# An antibody Fv against the exosome component CSL4

The target was the exosome complex component CSL4 homolog (exos-1) of *Caenorhabditis elegans*. Its site spanned strands and loops, mixing hydrophobic and charged side chains.

Target: MLAETLVAPGDKVLDAIGEYRMGKGLYEANRRIFASVAGFVNVYGFRDKSDNLVQVIEVRRSEDQLDNELLPFHGAIVTAKVMAVGLRFAKCDIISIGDKVYKKRFSALLPKKKLRPLEPELSEPFKNFVRPNDYILAKVCEDAEIKDKFVLSIAEDELGVVLCRGRFGEPMQKVDWNTVVSTRTGKTEPRKMAKVPQKCTLPTQSVA

Starting Fv: VH: EVQLVQSGAEVKKPGESLKISCKASGYSFTSYAIGWVRQMPGKGLEWMGMISPGDSDTNYAGKFKDQVTISADKSISTAYLQWSSLKASDTAMYYCARFYEYIYSYFDYWGQGTLVTVSS VL: DIQMTQSPSSLSASVGDRVTITCRASQDISSYLNWYQQKPGKAPKLLIYAASSLQSGVPSRFSGSGSGTDFTFTISSLQPEDIATYYCQQMYETPYTFGQGTKVEIK

Predicted complex (target, then binder):
């Protein structure tokens, strides 16, 4: 299920909760995750009291969307959609900040040098990390040569792809930190997957 | 003024090697990638691949991978397209173009083209 | 690879006519599509980027529209200097494929 996707009660959102914390507007049945309300799928991250990055998936009603006057700021954890992948940049749209979904999108760049914290071998294609239509958990940052645009980083292990689809539009499942598998074909694809600490991954969360 | 000036026309025989050049001026060479585009006689444009001169990162279209080598020498602001062994089917016009990559991407400045003729 | 299909392959029109060229992508490419003009014997020239944004210095009679898979390039009033072949190119992901081109001639 893609972030920003409009869903209705009873729609399947995930085949399994995996490493996500289940947020508002979802319920689990037969080990699958379904929408309990009409609204938009949202994926976001925050740091808990122990400074662990926690990743949450939820469904939010449209009236809960953030006024776009609150711009993404340096250091914010955002959810973004990858729009296109080039040689040095992926073009992204910022969809949400924290647990709040924006009413409109903000354009951003994800530089290749911001894919990992230290990247001595830069010959790896950008597509090994992200692909168009992926949803990523990213940090808003600055770049010495990019001053007038939002710049994203997924260099931290906790940042990266959180939702993606294969070439037939099917959901992809995380295999490990750098691999997803098609639910339809069984074939794998490389991605830089966002990691959630095991201690923060809970299958049920009664408080929204 | 941004300019891309390509080397002159070449007439070669099958099996010979060839390296054609694209000299850039009027901008920071390492800040933009250079792409190569083939146009066979009477045919359309084909994207061959590109190089980022700052880190020498390359990307090739599948049909040209292992058929040509794209390289750059940043000390003289020059990109190259090279064949180790030319074929008659390599007869074409070859363009270099500067790749602008930001929120939107495009090839904004083009070289004048290098005609390569390969005949026995 | 993403295939780009232009229609028509060629056309003839009179000066002042409205000319329309279409480009279809084999998959959704959002708005990451450019249009280039190539006059006979010359290098290509960028006219439109991001499906609809006019490049600096390009006359306003040129326009583009579309998103997803279907794109349209329009010359509102054909001029003699517009004799050229026009190409679309997707910028969604590498390899950055071109359409096969549309040759525009004056009757």

All structures and effects described here were computed by structure prediction, not measured. Antibody residues are marked VH or VL, and unmarked residues are the target's. Numbering is sequential along each chain. Each mutant was built on, and compared with, the best design so far, called the template.

## VH Y102→T / VL M91→Q

Relative to the starting template, this pair seemed to leave predicted complex formation about the same. In CDR-H3, the tyrosine had lain against L109, I146 and K149 and hydrogen-bonded to D148, whereas threonine kept only K149. In CDR-L3, glutamine merely grazed the target, as methionine had. The contacts did not explain why the losses were tolerated, and neither edit was kept.

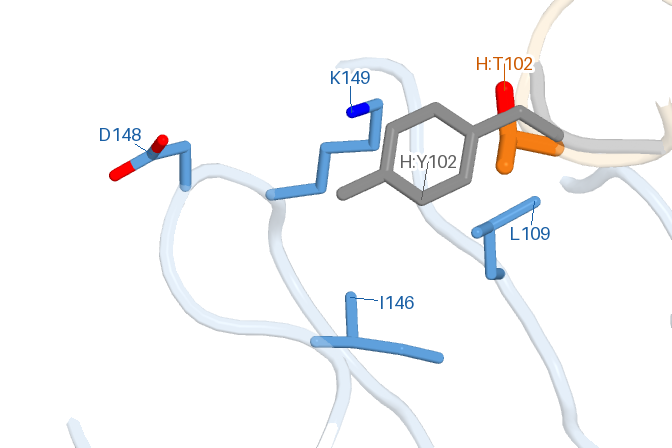
VH Y102→T beside L109, I146, D148 and K149, with the old side chain gray, the new one orange and target residues blue. The close-ups each come from a single predicted structure, whose polar contacts are dashed; the text goes by what most predictions agree on, which may be fewer bonds.

## VH S31→W / VH Y102→L

The predicted consequence of these edits was greatly weakened binding. The CDR-H1 serine had made a backbone hydrogen bond with R88, and leucine lacked the hydroxyl that let tyrosine bond to D148. The mutant could not be placed reliably, so neither edit's share was clear.

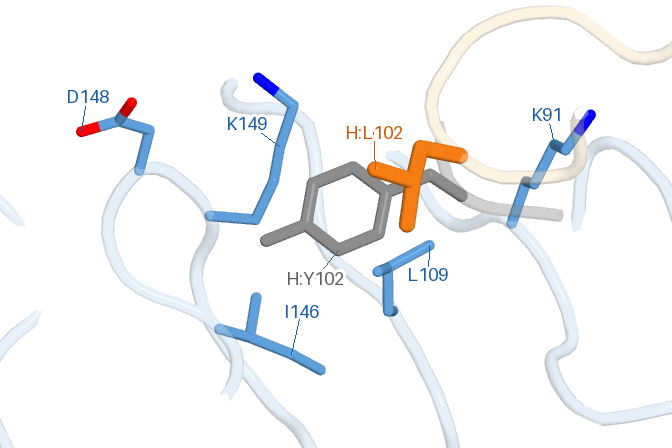
VH Y102→L with K91, L109, I146, D148 and K149.

## VH S31→D

This mutant's computed affinity was lower than the template's. An acid near R88 might have seemed complementary, but no dependable pose emerged to explain why serine served better.

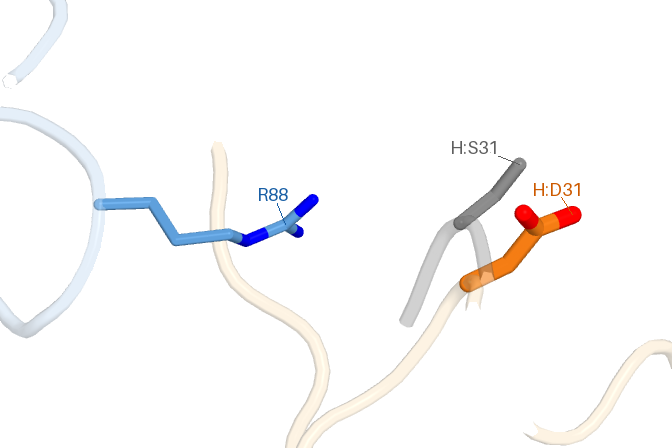
VH S31→D with R88.

## VH I103→Y / VL M91→E

Modelled together, these edits appeared to enhance binding slightly. The CDR-H3 isoleucine had touched S107, L109 and K149, while tyrosine lay against K91 and S107 and hydrogen-bonded to D93. The VL methionine had only brushed A84, but glutamate formed a salt bridge with K91, as VH E101 lost its own bridge to that lysine. This exchange may have limited the gain. Both edits entered the template.

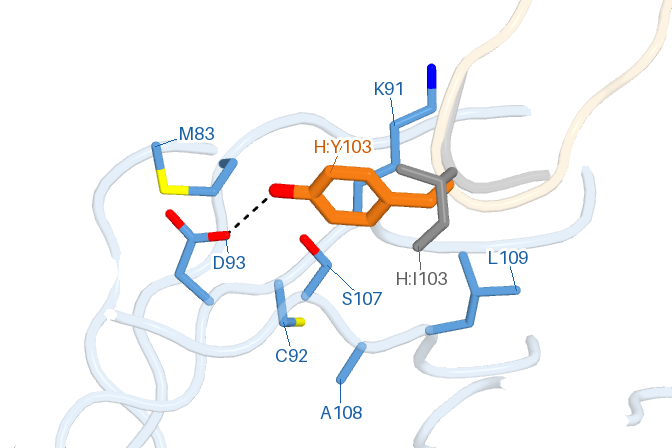
VH I103→Y among target residues including K91, D93, S107 and L109.

## VH S105→A

This edit weakened predicted affinity. The CDR-H3 serine had hydrogen-bonded to K91, which alanine's methyl group could not do. Loss of the hydroxyl was the likely cause, although the mutant's pose was uncertain.

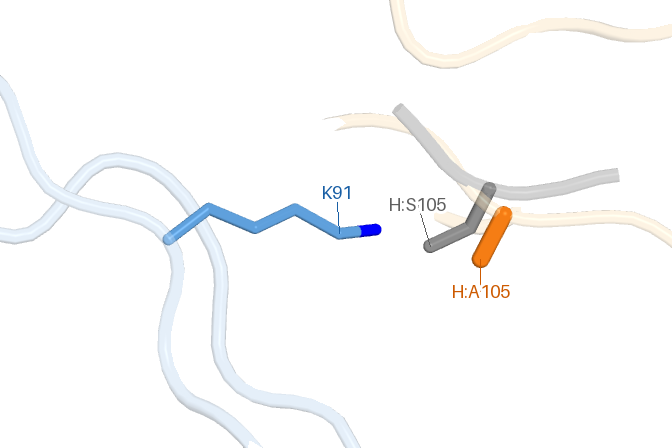
VH S105→A with K91.

## VH E101→M

Relative to the template, methionine here seemed to strongly disfavor the modelled complex. The CDR-H3 glutamate had nestled against G86 through F89, hydrogen-bonding to the backbone of L87 and R88. Methionine offered similar length without a carboxylate to receive backbone amide hydrogens. It probably removed an anchor, though no reliable pose confirmed this.

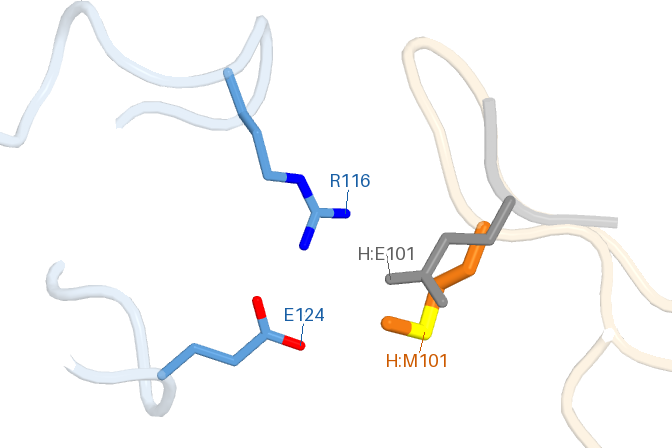
VH E101→M with R116 and E124, the old binder superimposed on the new pose.

## VL Y32→H

The computed consequence of this edit was weaker binding. The CDR-L1 tyrosine had covered M83, A84 and K91. Histidine's smaller, more polar ring may have covered them less well, but its placement remained unresolved.

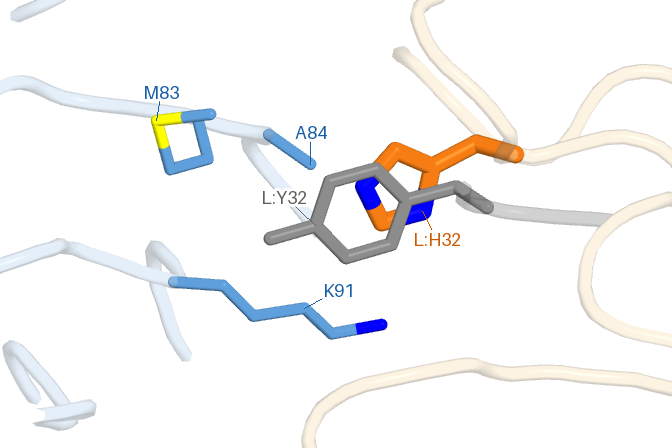
VL Y32→H with M83, A84 and K91.

## VH Y102→N

This mutant's predicted affinity was far higher than the template's. By this stage the tyrosine rested on L109 and I146 without its earlier bond to D148. Asparagine gave up that packing, hydrogen-bonded to D148 and made a backbone hydrogen bond with K91. A short amide apparently suited these polar partners better than the ring, at least alongside VH Y103. The edit was carried forward.

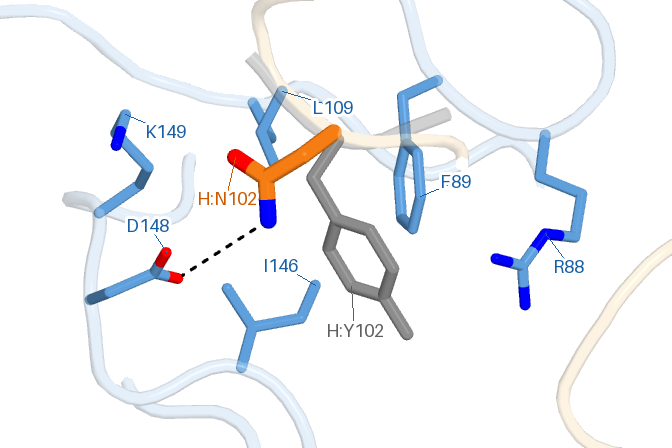
VH Y102→N with R88, F89, L109, I146, D148 and K149.

## VH S52→F / VL E93→M

When modelled, this pair appeared to impair binding slightly. Both original side chains had only skimmed the target. Phenylalanine in CDR-H2 now leaned on R88, and methionine in CDR-L3 on P132, but VH E101 lost its salt bridge with R88. That loss may have offset the added packing, and the template stood.

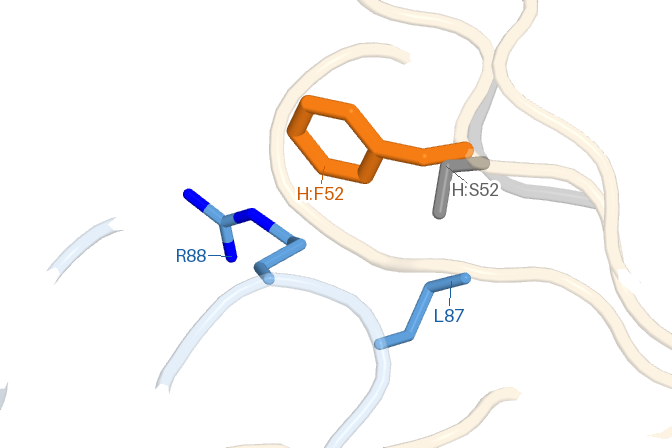
VH S52→F with L87 and R88.

## VH D57→Y

This edit left expected affinity essentially as it was. The CDR-H2 aspartate's salt bridge with K112 gave way to tyrosine contacts with L87 and L122. Charge pairing and hydrophobic contact seemed of similar worth here, and the edit was not retained.

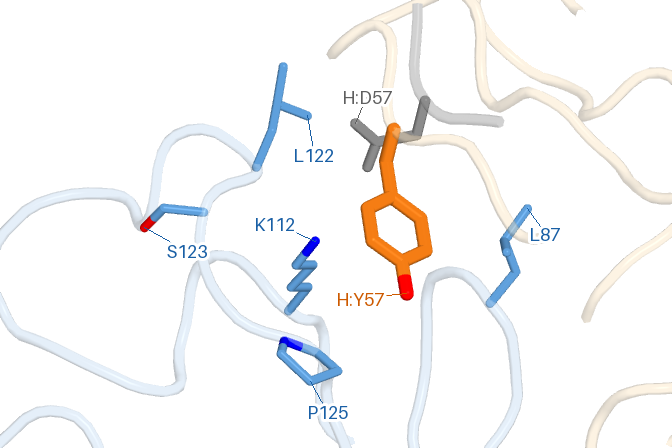
VH D57→Y with L87, K112, L122, S123 and P125.

## VH S52→W / VL Y32→R

Against the template, these edits seemed to leave computed complex formation little affected. Tryptophan covered L87 and R88, beyond serine's reach, and VH D55 gained a salt bridge with R88. Arginine kept the tyrosine's contacts with A84 and K91 but lost M83 and brought positive charge close to the lysine. Gains and losses may have cancelled, and neither edit was kept.

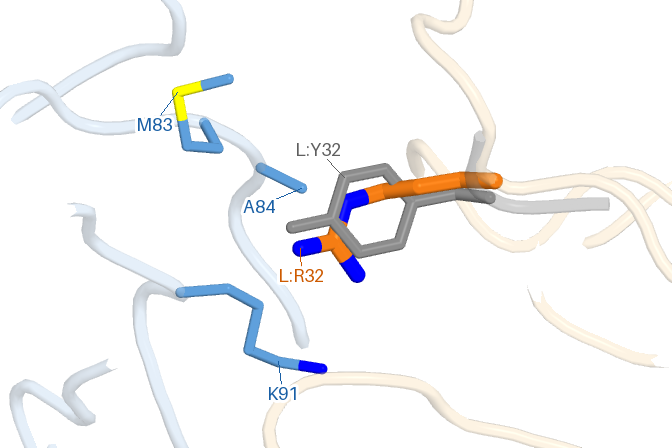
VL Y32→R with M83, A84 and K91.

## VH A33→W / VH S52→Y

The predicted consequence of this pair was stronger binding. The CDR-H1 alanine had made no consistent contact, whereas tryptophan lay across L87 and R88. Tyrosine pressed against R88, which serine had scarcely reached. VL T94 and VL Y96 also closed on L87, and VH D55 replaced VH E101 as the salt-bridge partner of R88.

Enclosing the leucine and the arginine's long side chain plausibly outweighed losing the VH D57 bridge to K112 and the VH N102 backbone bond to K91. Neither ring could be credited alone, and both joined the template.

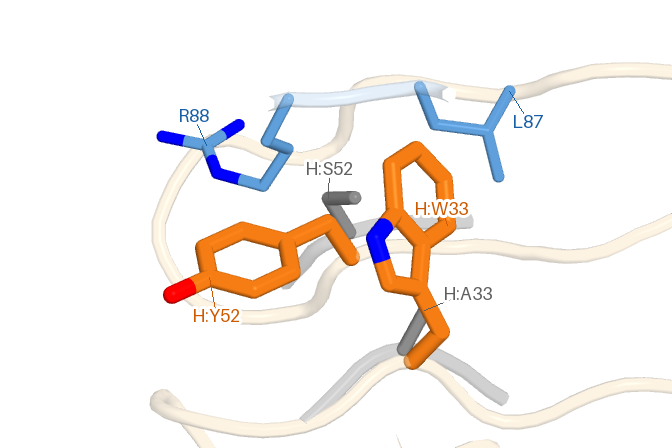
VH A33→W / VH S52→Y with L87 and R88.

## VH N102→I

This mutant's modelled affinity was far lower than the template's. Isoleucine's branched hydrocarbon could not reproduce asparagine's hydrogen bond to D148, and may have sat poorly beside the acid. Without a trustworthy pose, this remained an inference.

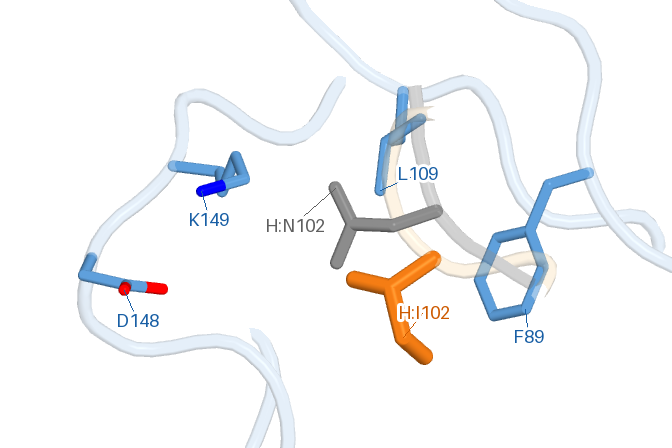
VH N102→I with F89, L109, D148 and K149.

## VH N102→I / VL E91→A

Modelled jointly, these edits appeared to impair binding severely. Isoleucine touched F89 and K149 in place of the bond to D148, while alanine gave up the salt bridge with K91. Since isoleucine alone had already been very unfavorable, the cost of the alanine could not be separated. The template was unchanged.

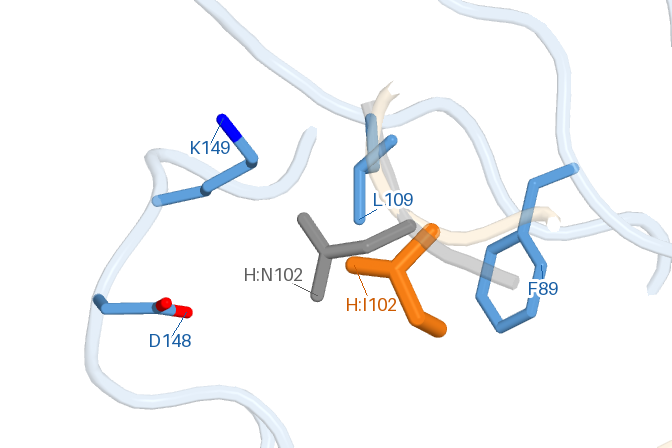
VH N102→I in the double mutant, with F89, L109, D148 and K149.

## What the target wanted from a binder

The best design carried VH A33→W / VH S52→Y / VH Y102→N / VH I103→Y / VL M91→E. Its interface was confidently modelled, and its predicted binding far exceeded that of the starting Fv.

Final Fv: VH: EVQLVQSGAEVKKPGESLKISCKASGYSFTSYWIGWVRQMPGKGLEWMGMIYPGDSDTNYAGKFKDQVTISADKSISTAYLQWSSLKASDTAMYYCARFYENYYSYFDYWGQGTLVTVSS VL: DIQMTQSPSSLSASVGDRVTITCRASQDISSYLNWYQQKPGKAPKLLIYAASSLQSGVPSRFSGSGSGTDFTFTISSLQPEDIATYYCQQEYETPYTFGQGTKVEIK

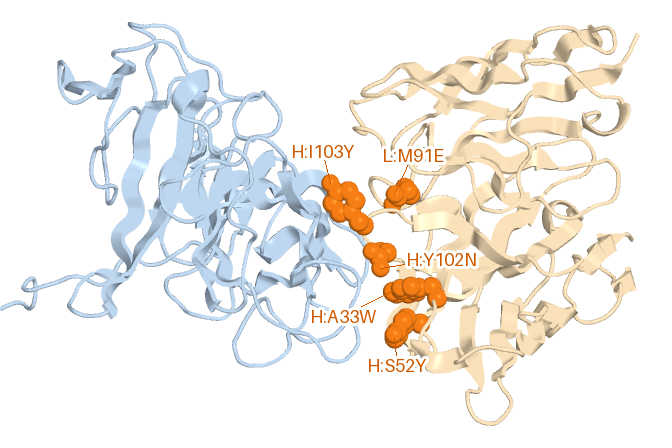
The whole final complex, with the target pale blue, the Fv pale orange and side chains that differ from the start as orange spheres.

The predictions favored a polar CDR-H3: glutamate at VH 101 for the backbone of L87 and R88, asparagine at VH 102 for D148, and serine at VH 105 for K91. Tyrosine at VH 103, reaching D93, and glutamate at VL 91, pairing with K91, together added a little. Around this centre they favored aromatic cover, with tryptophan at VH 33 and tyrosine at VH 52 jointly over L87 and R88, and tyrosine rather than histidine at VL 32 over M83 and A84. VH 57 accepted either aspartate or tyrosine.

The predictions argued against removing the polar groups at VH 101 and VH 105, and against aspartate at VH 31. At VH 102, threonine was tolerated in a paired edit, but isoleucine, and possibly leucine, was to be avoided.